Target, a putative glyoxalase/bleomycin resistance protein from Bacteria: MSTSKLGEFCWNELATTNVIAAKEFYRHVLGWQYTEEAVGDMIYTLFRTSTGDKSIGGIWEIPIERHDKIPPHWMGYILVENIKDTLDKAIKHGATVKVAVTQFSDMGLFAVVVDPTGAHIAFWEAIK

Starting binder, a nanobody numbered sequentially from its first residue: QVQLVESGGGSVQAGGSLRLSCAASGNTLSKYDLGWFRQAPGKEREGVAALNTGSGSTYYADSVKGRFTVSLDNAKNTVYLQMNSLKPEDTALYYCAAAAPVPSPVYLFYDTWDYWGQGTQVTVSA

In silico complex, binder last:
């Protein structure tokens, strides 16, 4: 339960203009529970299900200065074995790379593509 | 409101180095996410390097990792891009950018930034 399989969504991220309102909505609708983490001077809210023992995603507040450029949305992250191989396949099948492979701390690699239908999706490769 | 002015572009041969500077006025750069983007003729603008000044974390496109280094000099209110081992593929107009910080690094390379310089040309000949 606490470890995603290859090809599954492994993280889900909500960008929102109002974290307090979003937390109340999902608490009432789904029973979500939250833990706050500091990222520099910013807050990142982790969420888990009412019965889950690990966080499955995060919520962050879009700064007011960016409201015109980043609308509220969900971003999915799909766990992959080798992100460079995944991107090569994605490009061959009509995807456009939006964010090239980028290392996140010592935790993993991510990239974002736009699929052939226009949807944005992130890929994640974990680092031990 | 911050104003950004790039400098340090020019022509070099492959394997050479350049350091781009981006001086800011009107506000302190340490309050922003800072980024370098580039645009080659006929291509879309792409993110190259970024710095979250709050956490000190740096991020690089895979194509430049190990060759480029982004840094901030708070005293001079200037962000730098050190570019080593330059390749002809690095030829582009380079922009610095600043935006209100976000805690998710995925958006550092989305072209959704608030403040942009006018760009400085880098040309790398074979």
């Amino acid at each position: 339960m606490s470890t995603s399989k290859l090809g599954e969504f492994c993280w889900n991220e909500l960008a929102t203009t109002n974290v307090i309102a979003a937390k109340e909505f999902y608490r009432h609708v789904l029973g979500w529970q939250y833990t706050e983490e500091a990222v520099g001077d910013m807050i990142y809210t982790l969420f888990r299900t009412s019965t889950g023992d690990k966080s499955i995603g995060g919520i962050w507040e879009i700064p007011i200065e960016r409201h015109d450029k980043i609308p509220p949305h969900w971003m999915g992250y799909i766990l992959v074995e080798n992100i460079k191989d995944t991107l090569d396949k994605a490009i061959k099948h009509g995807a456009t790379v939006k964010v090239a492979v980028t290392q996140f701390s010592d935790m993993g690699l991510f990239a974002v593509v736009v699929d052939p239908t226009g949807a944005h999706i992130a890929f994640w490769e974990a680092i031990k | 409101q911050v104003q950004l002015v790039e400098s340090g572009g020019g022509s070099v041969q492959a394997g050479g180095s350049l350091r781009l500077s981006c001086a800011a006025s009107g506000n302190t750069l340490s309050k922003y996410d800072l980024g370098w983007f580039r645009q080659a003729p006929g291509k879309e603008r792409e993110g190259v390097a970024a710095l979250n000044t709050g956490s000190g974390s740096t991020y690089y496109a895979d194509s430049v990792k190990g060759r480029f280094t982004v840094s901030l000099d708070n005293a001079k209110n200037t962000v730098y891009l050190q570019m080593n081992s330059l390749k002809p593929e690095d030829t582009a107009l380079y922009y610095c950018a600043a935006a209100a910080p976000v805690p998710s690094p995925v958006y550092l390379f989305y072209d959704t930034w608030d403040y942009w310089g006018q760009g400085t040309q880098v040309t790398v000949s074979a």

Every structure and every outcome below was computed, the outcomes from scores of the modelled interface; none was measured in an experiment.

## Step 1: Y107→T

Problem: Y107 sits in the binder's CDR3 loop. Is the Y107→T variant a poorer binder of the target than the baseline, which here is the starting design?

Solution: Yes, it is predicted to be a much poorer binder, so Y107 stays. The tyrosine lies against the target's W60 and H73 and hydrogen-bonds to H73. Threonine still reaches W60 but loses H73 altogether. Other contacts go too: the salt bridge from binder D33 to the target's R66, and binder Y110's packing on K98 and hydrogen bond to H120. A likely reason is size, since threonine has no ring with which to cover both W60 and H73.

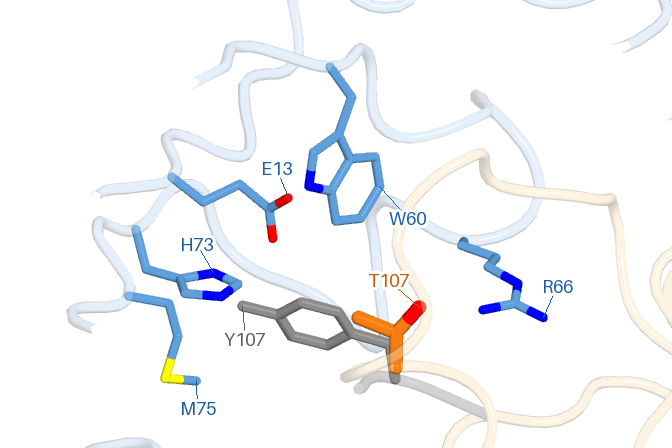
Close-up of Y107→T, with the old side chain gray, the new one orange and the target's E13, W60, R66, H73 and M75 blue. Each close-up shows one of several predicted models, with close polar atoms joined by dashes; the discussion ignores those that don't recur across predictions.

## Step 2: F109→Q

Problem: F109, also in CDR3, rests on the target's V99. Could you kindly advise me whether F109→Q weakens or strengthens the grip of this binder on the target?

Solution: It weakens it, by a wide margin in the prediction, and the baseline is unchanged. Phenylalanine offers a greasy aromatic face to a greasy valine. With glutamine, the model no longer settles on a reliable placement for the binder, so there are no new contacts to read. The inference is that a polar amide is a poor substitute for an aromatic ring beside V99.

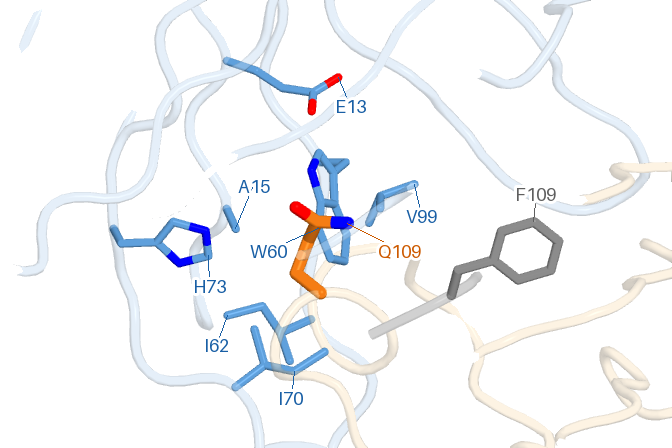
Close-up of F109→Q, the variant laid onto the earlier design's pose, with the target's E13, A15, W60, I62, I70, H73 and V99.

## Step 3: N52→Q

Problem: N52 belongs to CDR2, where it only grazes the target's M42. What is the expected binding outcome of N52→Q?

Solution: Probably improved binding, and N52→Q is carried forward into the baseline. Glutamine has the same amide group as asparagine on a chain one carbon longer, and it now lies firmly against M42. That extra reach is the likely benefit. The gain comes despite losses elsewhere: binder D33 gives up its salt bridge with the target's R66, and binder T112 no longer touches I70.

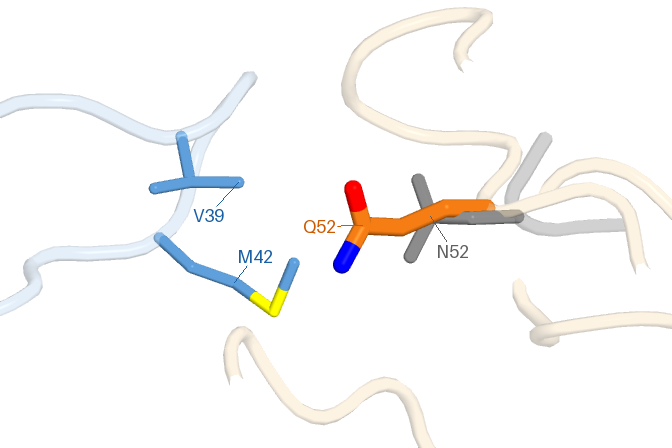
Close-up of N52→Q, with the target's V39 and M42.

## Step 4: F109→H

Problem: In the new baseline, F109 packs on the target's T102 as well as V99. Histidine is also a ring, though a smaller and more polar one. Could you please describe how the F109→H variant fares against the target compared with the baseline?

Solution: It is predicted to fare far worse, and F109 is kept. The model finds no dependable position for the histidine variant, so both contacts are lost from view. Being aromatic is evidently not enough here. Histidine's polarity is the probable handicap, as it was for glutamine.

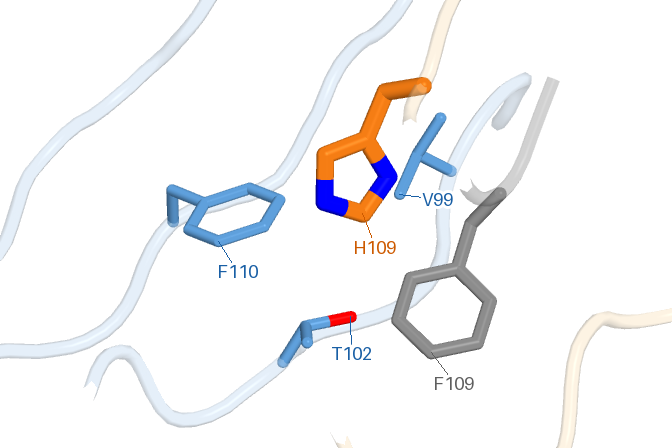
Close-up of F109→H, the variant laid onto the earlier design's pose, with the target's V99, T102 and F110.

## Step 5: Y107→E

Problem: Back to the CDR3 tyrosine that touches the target's W60 and H73. Imagine a version of this binder that differs from the baseline only by Y107→E. How would its affinity for the target compare?

Solution: Lower predicted affinity than the baseline, which therefore stands. The drop is plain, though not as severe as the one computed for threonine. Glutamate keeps the contact with W60 but loses both the packing on H73 and the hydrogen bond to it. Binder A99 gains a contact with the target's R66, which does not make up the difference. Both replacements lack the aromatic ring and both lose H73, so that shared loss is the likeliest reason.

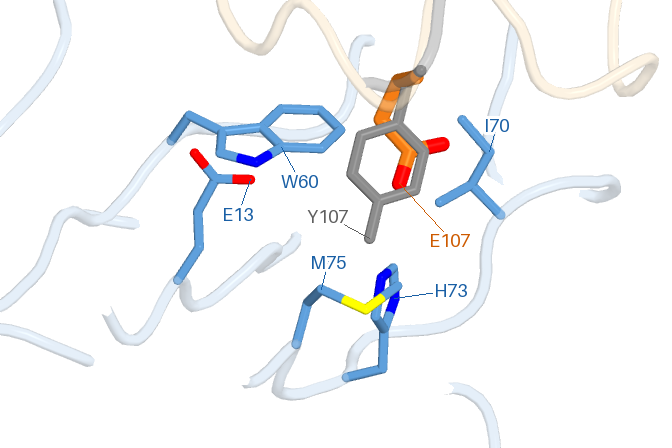
Close-up of Y107→E, with the target's E13, W60, I70, H73 and M75.

## Step 6: D114→E

Problem: D114, near the end of CDR3, forms a salt bridge with the target's K69 in the baseline. Glutamate carries the same charge on a longer chain. Is the D114→E variant a poorer binder of the target than the baseline?

Solution: No, it is predicted to be an equivalent binder, and D114 is retained. The contacts do change: the salt bridge with K69 disappears, and E114 lies against the target's E65 instead. Two acids side by side are not an obvious attraction, yet the prediction hardly moves. The inference is that this salt bridge adds little on its own.

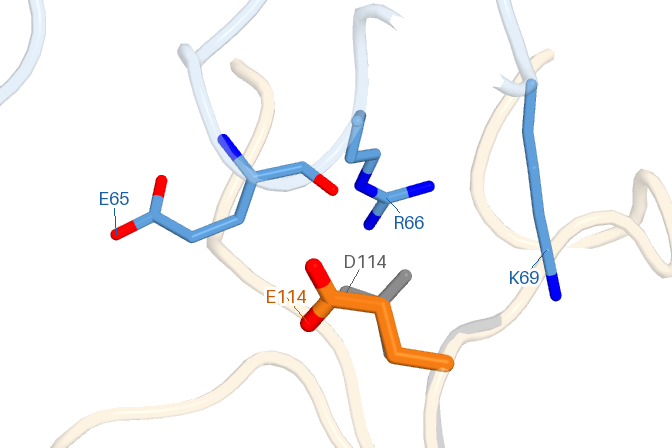
Close-up of D114→E, with the target's E65, R66 and K69.

## Step 7: D111→R

Problem: D111, in CDR3, pairs with the target's K98 in a salt bridge. Could you kindly advise me whether D111→R weakens or strengthens the grip of this binder on the target?

Solution: It weakens it, and the predicted loss is large; D111 remains. Arginine turns a negative charge into a positive one, so a side chain that attracts K98 is replaced by one that should repel it. The model gives the variant no trustworthy pose, which means the new contacts cannot be described. Charge reversal, along with arginine's greater bulk, is the reasonable suspect.

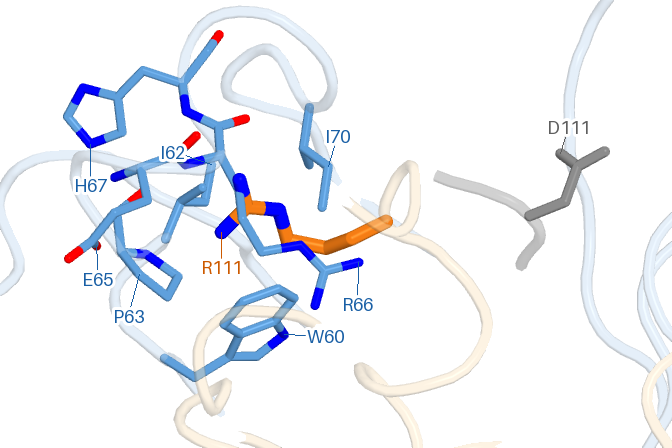
Close-up of D111→R, the variant laid onto the earlier design's pose, with the target's W60, I62, P63, E65, R66, H67 and I70.

## Step 8: S104→A

Problem: S104 is a small CDR3 residue that hydrogen-bonds to the target's E13 and packs on W60. Alanine is nearly the same size but has no hydroxyl. What is the expected binding outcome of S104→A?

Solution: Probably diminished binding, and strongly so; the serine stays. The predicted arrangement becomes uncertain once the hydroxyl is gone, and neither contact can be confirmed. Because the two side chains differ by so little else, the lost hydrogen bond to E13 is the natural explanation.

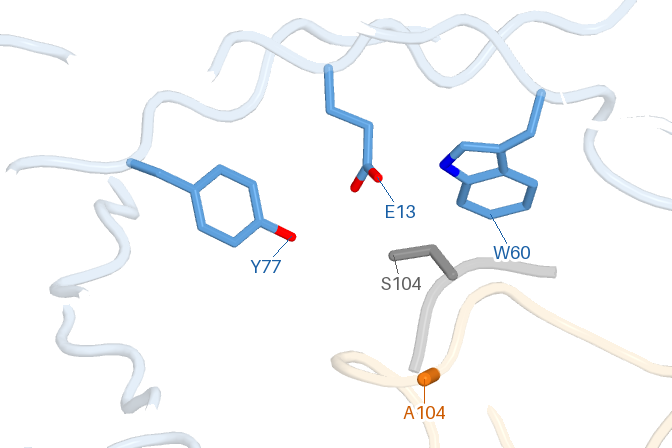
Close-up of S104→A, the variant laid onto the earlier design's pose, with the target's E13, W60 and Y77.

## Step 9: W113→Y

Problem: W113 lies late in CDR3, and its backbone, not its side chain, hydrogen-bonds to the target's K69. Could you please describe how the W113→Y variant fares against the target compared with the baseline?

Solution: It is predicted to fare better, and W113→Y joins N52→Q in the baseline. The backbone hydrogen bond to K69 survives, as it can with either side chain. What is new appears elsewhere: binder K65 hydrogen-bonds to the target's Q103, and binder A99 packs on R66. These may account for the gain, but the tyrosine side chain makes no listed contact of its own, so how it helps remains open.

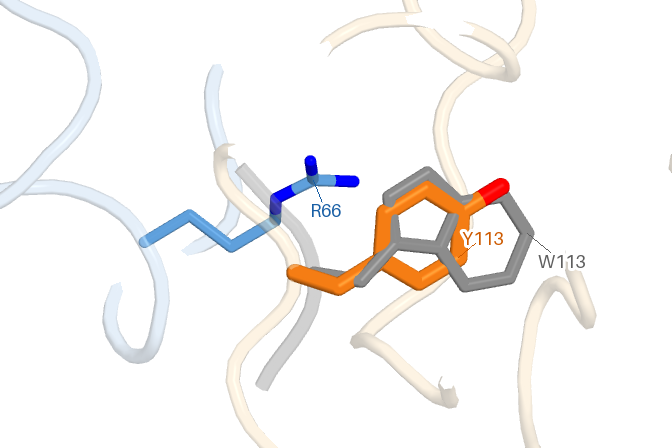
Close-up of W113→Y, with the target's R66.

## Step 10: F109→W

Problem: Polar replacements have been tried at F109. Tryptophan is greasy, aromatic and larger. Imagine a version of this binder that differs from the baseline only by F109→W. How would its affinity for the target compare?

Solution: Far lower predicted affinity than the baseline, so F109 holds its place. The local contacts do not explain this: W109 keeps the target's V99 and T102 and even adds F110. The one listed loss is distant, where binder Q52 comes away from M42. Tryptophan's extra bulk may be more than this spot accommodates, but that is only an inference.

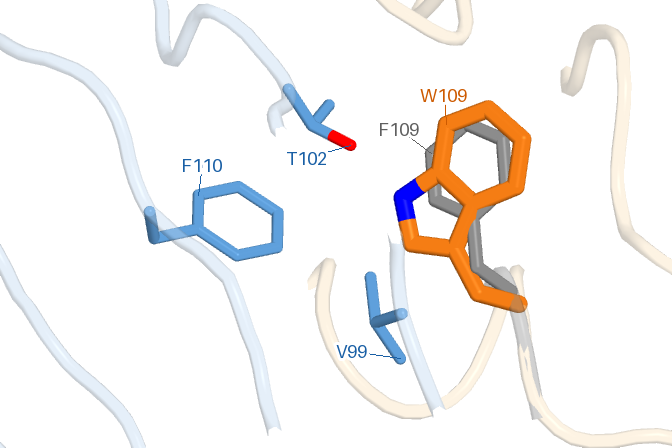
Close-up of F109→W, with the target's V99, T102 and F110.

## Step 11: S55→K

Problem: S55, in CDR2, lies at the fringe of the interface, lightly brushing the target's V39 and G40. Is the S55→K variant a poorer binder of the target than the baseline?

Solution: No, the prediction makes it an equivalent binder, and S55 is left in place. Lysine is long and charged, yet it brushes the same two residues just as lightly. With so little contact before or after, a small effect is reasonable. Binder Q52 does lose its packing on M42 in this model, so that contact alone does not dictate the result.

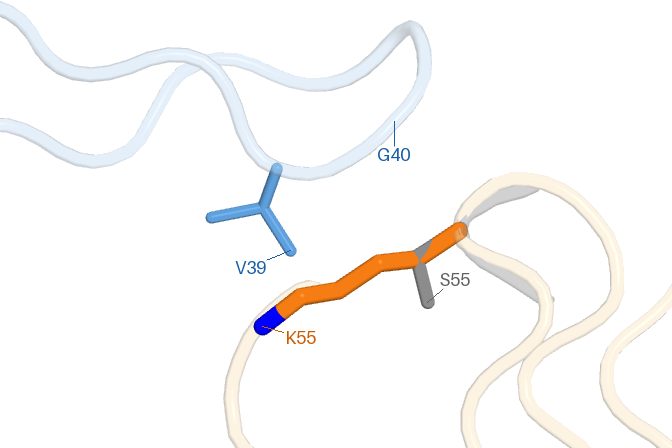
Close-up of S55→K, with the target's V39 and G40.

## Step 12: Q52→N

Problem: This mutation restores the original CDR2 residue, now in a baseline that also carries Y113. Could you kindly advise me whether Q52→N weakens or strengthens the grip of this binder on the target?

Solution: It weakens it, with a large predicted loss, and Q52 is kept. The glutamine packs on the target's M42; the shorter asparagine holds no lasting contact with the target. This agrees with the earlier gain from the opposite change and again points to side-chain length as the likely reason.

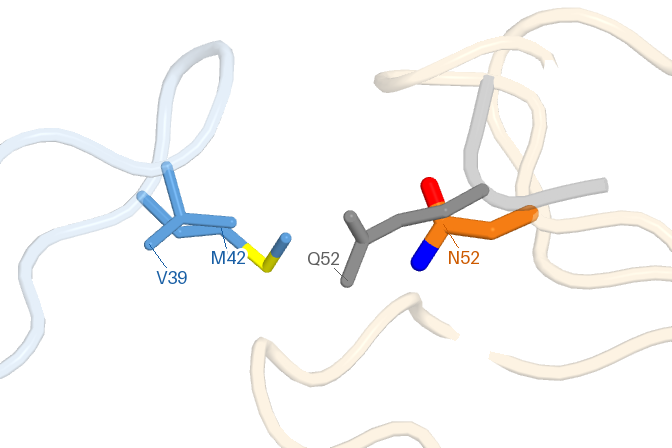
Close-up of Q52→N, with the target's V39 and M42.

## Step 13: Q52→E

Problem: Glutamate is almost the same size as glutamine but carries a negative charge. What is the expected binding outcome of Q52→E?

Solution: Probably diminished binding, a plain loss rather than a drastic one, and the baseline keeps Q52. Despite its adequate length, E52 makes no stable contact with the target, and the packing on M42 is gone. Since size barely changes, charge is the likely culprit: an acid gains little from lying against a greasy methionine.

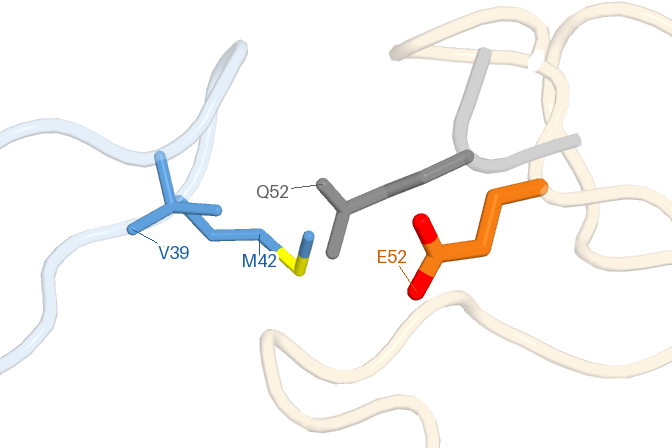
Close-up of Q52→E, with the target's V39 and M42.

## Step 14: Y110→T

Problem: Y110, in CDR3, packs on the target's K98, V99 and H120 and hydrogen-bonds to H120. Could you please describe how the Y110→T variant fares against the target compared with the baseline?

Solution: It is predicted to fare far worse, and Y110 stays. Threonine retains a hydroxyl but has no ring and is much shorter. The model cannot place the variant with any assurance, so no replacement contacts can be named. The loss of a broad aromatic side chain that serves three target residues is the probable cause.

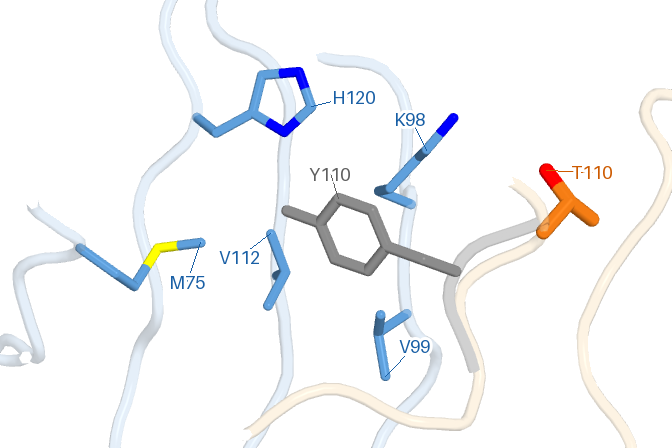
Close-up of Y110→T, the variant laid onto the earlier design's pose, with the target's M75, K98, V99, V112 and H120.

## Step 15: F109→E

Problem: At F109, beside the target's V99 and T102, consider an acid. Imagine a version of this binder that differs from the baseline only by F109→E. How would its affinity for the target compare?

Solution: Much lower predicted affinity than the baseline, and the phenylalanine remains. No reliable pose emerges for E109, so its surroundings are unknown. Glutamate is charged and lacks a ring, a poor match for a greasy contact with V99, which fits the losses computed for glutamine and histidine.

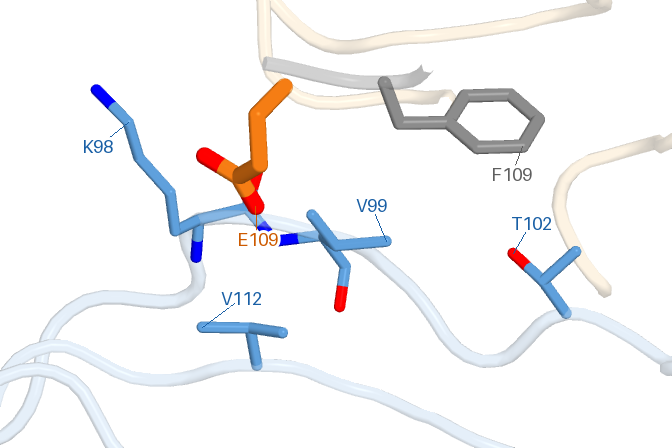
Close-up of F109→E, the variant laid onto the earlier design's pose, with the target's K98, V99, T102 and V112.

## Step 16: T112→E

Problem: T112, in CDR3, hydrogen-bonds to the target's R66 and packs on K69 and I70. Is the T112→E variant a poorer binder of the target than the baseline?

Solution: No, it is expected to be an equivalent binder, and T112 is kept. The contacts are exchanged rather than simply lost. E112 leaves R66, K69 and I70 but forms a salt bridge with the target's K98, as an acid near a lysine may. Elsewhere, binder Y60 gains a backbone-to-backbone hydrogen bond with Q103, while binder Y59 leaves T102 and binder V106 leaves V112. Gains and losses appear to balance.

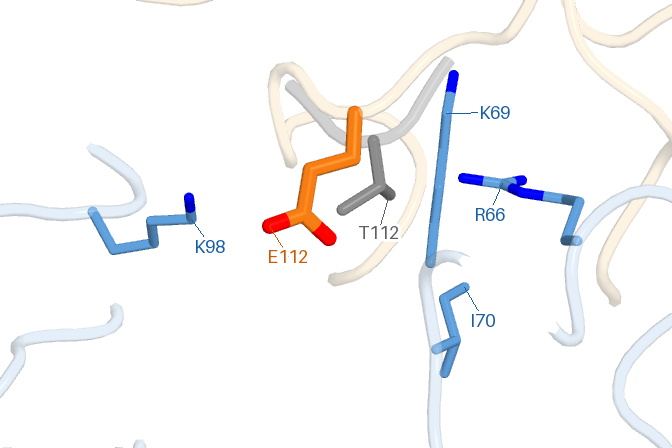
Close-up of T112→E, with the target's R66, K69, I70 and K98.

## Step 17: P101→L

Problem: P101, early in CDR3, packs on the target's M42. Leucine is also greasy, but larger and more flexible. Could you kindly advise me whether P101→L weakens or strengthens the grip of this binder on the target?

Solution: It weakens it, by a large predicted margin, and P101 stays. Leucine scarcely meets M42. Binder Y59 also loses the target's T102, and binder K65 loses its hydrogen bond to Q103. Greasiness alone is therefore not sufficient; proline's compact, rigid shape probably matters.

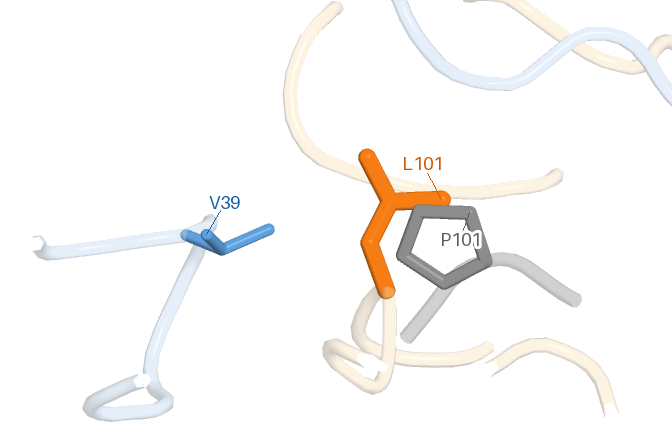
Close-up of P101→L, the old binder laid onto the new pose, with the target's V39.

## What the target asks for

Problem: Which design stands at the end, and what does it teach?

Solution: The overall best is the starting nanobody with N52→Q plus W113→Y, predicted to bind far better than the start.

Final binder: QVQLVESGGGSVQAGGSLRLSCAASGNTLSKYDLGWFRQAPGKEREGVAALQTGSGSTYYADSVKGRFTVSLDNAKNTVYLQMNSLKPEDTALYYCAAAAPVPSPVYLFYDTYDYWGQGTQVTVSA

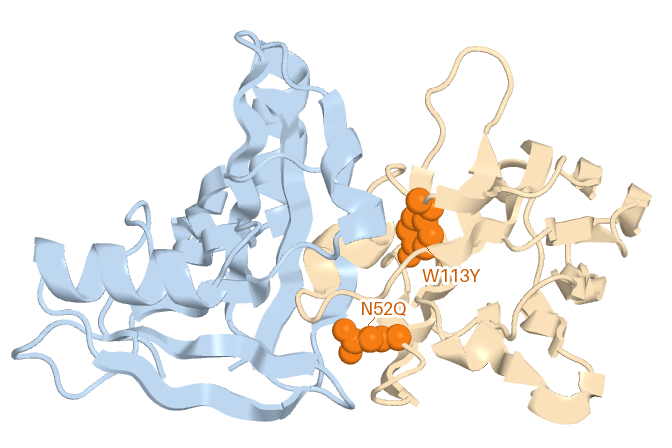
The whole final complex, target pale blue and binder pale orange, with the side chains that differ from the start as orange spheres.

The predictions favor a CDR3 that carries most of the interface. They favor aromatic side chains at 107, against the target's W60 and H73, and at 110, against K98, V99 and H120. Position 109 favors phenylalanine itself: polar, charged and bulkier replacements all fare far worse. Position 104 favors a small side chain with a hydroxyl to meet E13, 101 favors proline over leucine beside M42, and 111 favors an acid facing K98, not a positive charge.

In CDR2, position 52 favors a side chain that is long enough to reach M42 and uncharged. Tyrosine is preferred to tryptophan at 113, for reasons the contacts leave unclear. Positions 55, 112 and 114 tolerate the single changes tried, which makes them candidates for further variation. Above all, the predictions advise against putting polar or charged groups at 109, shortening 52, or removing the rings at 107 and 110.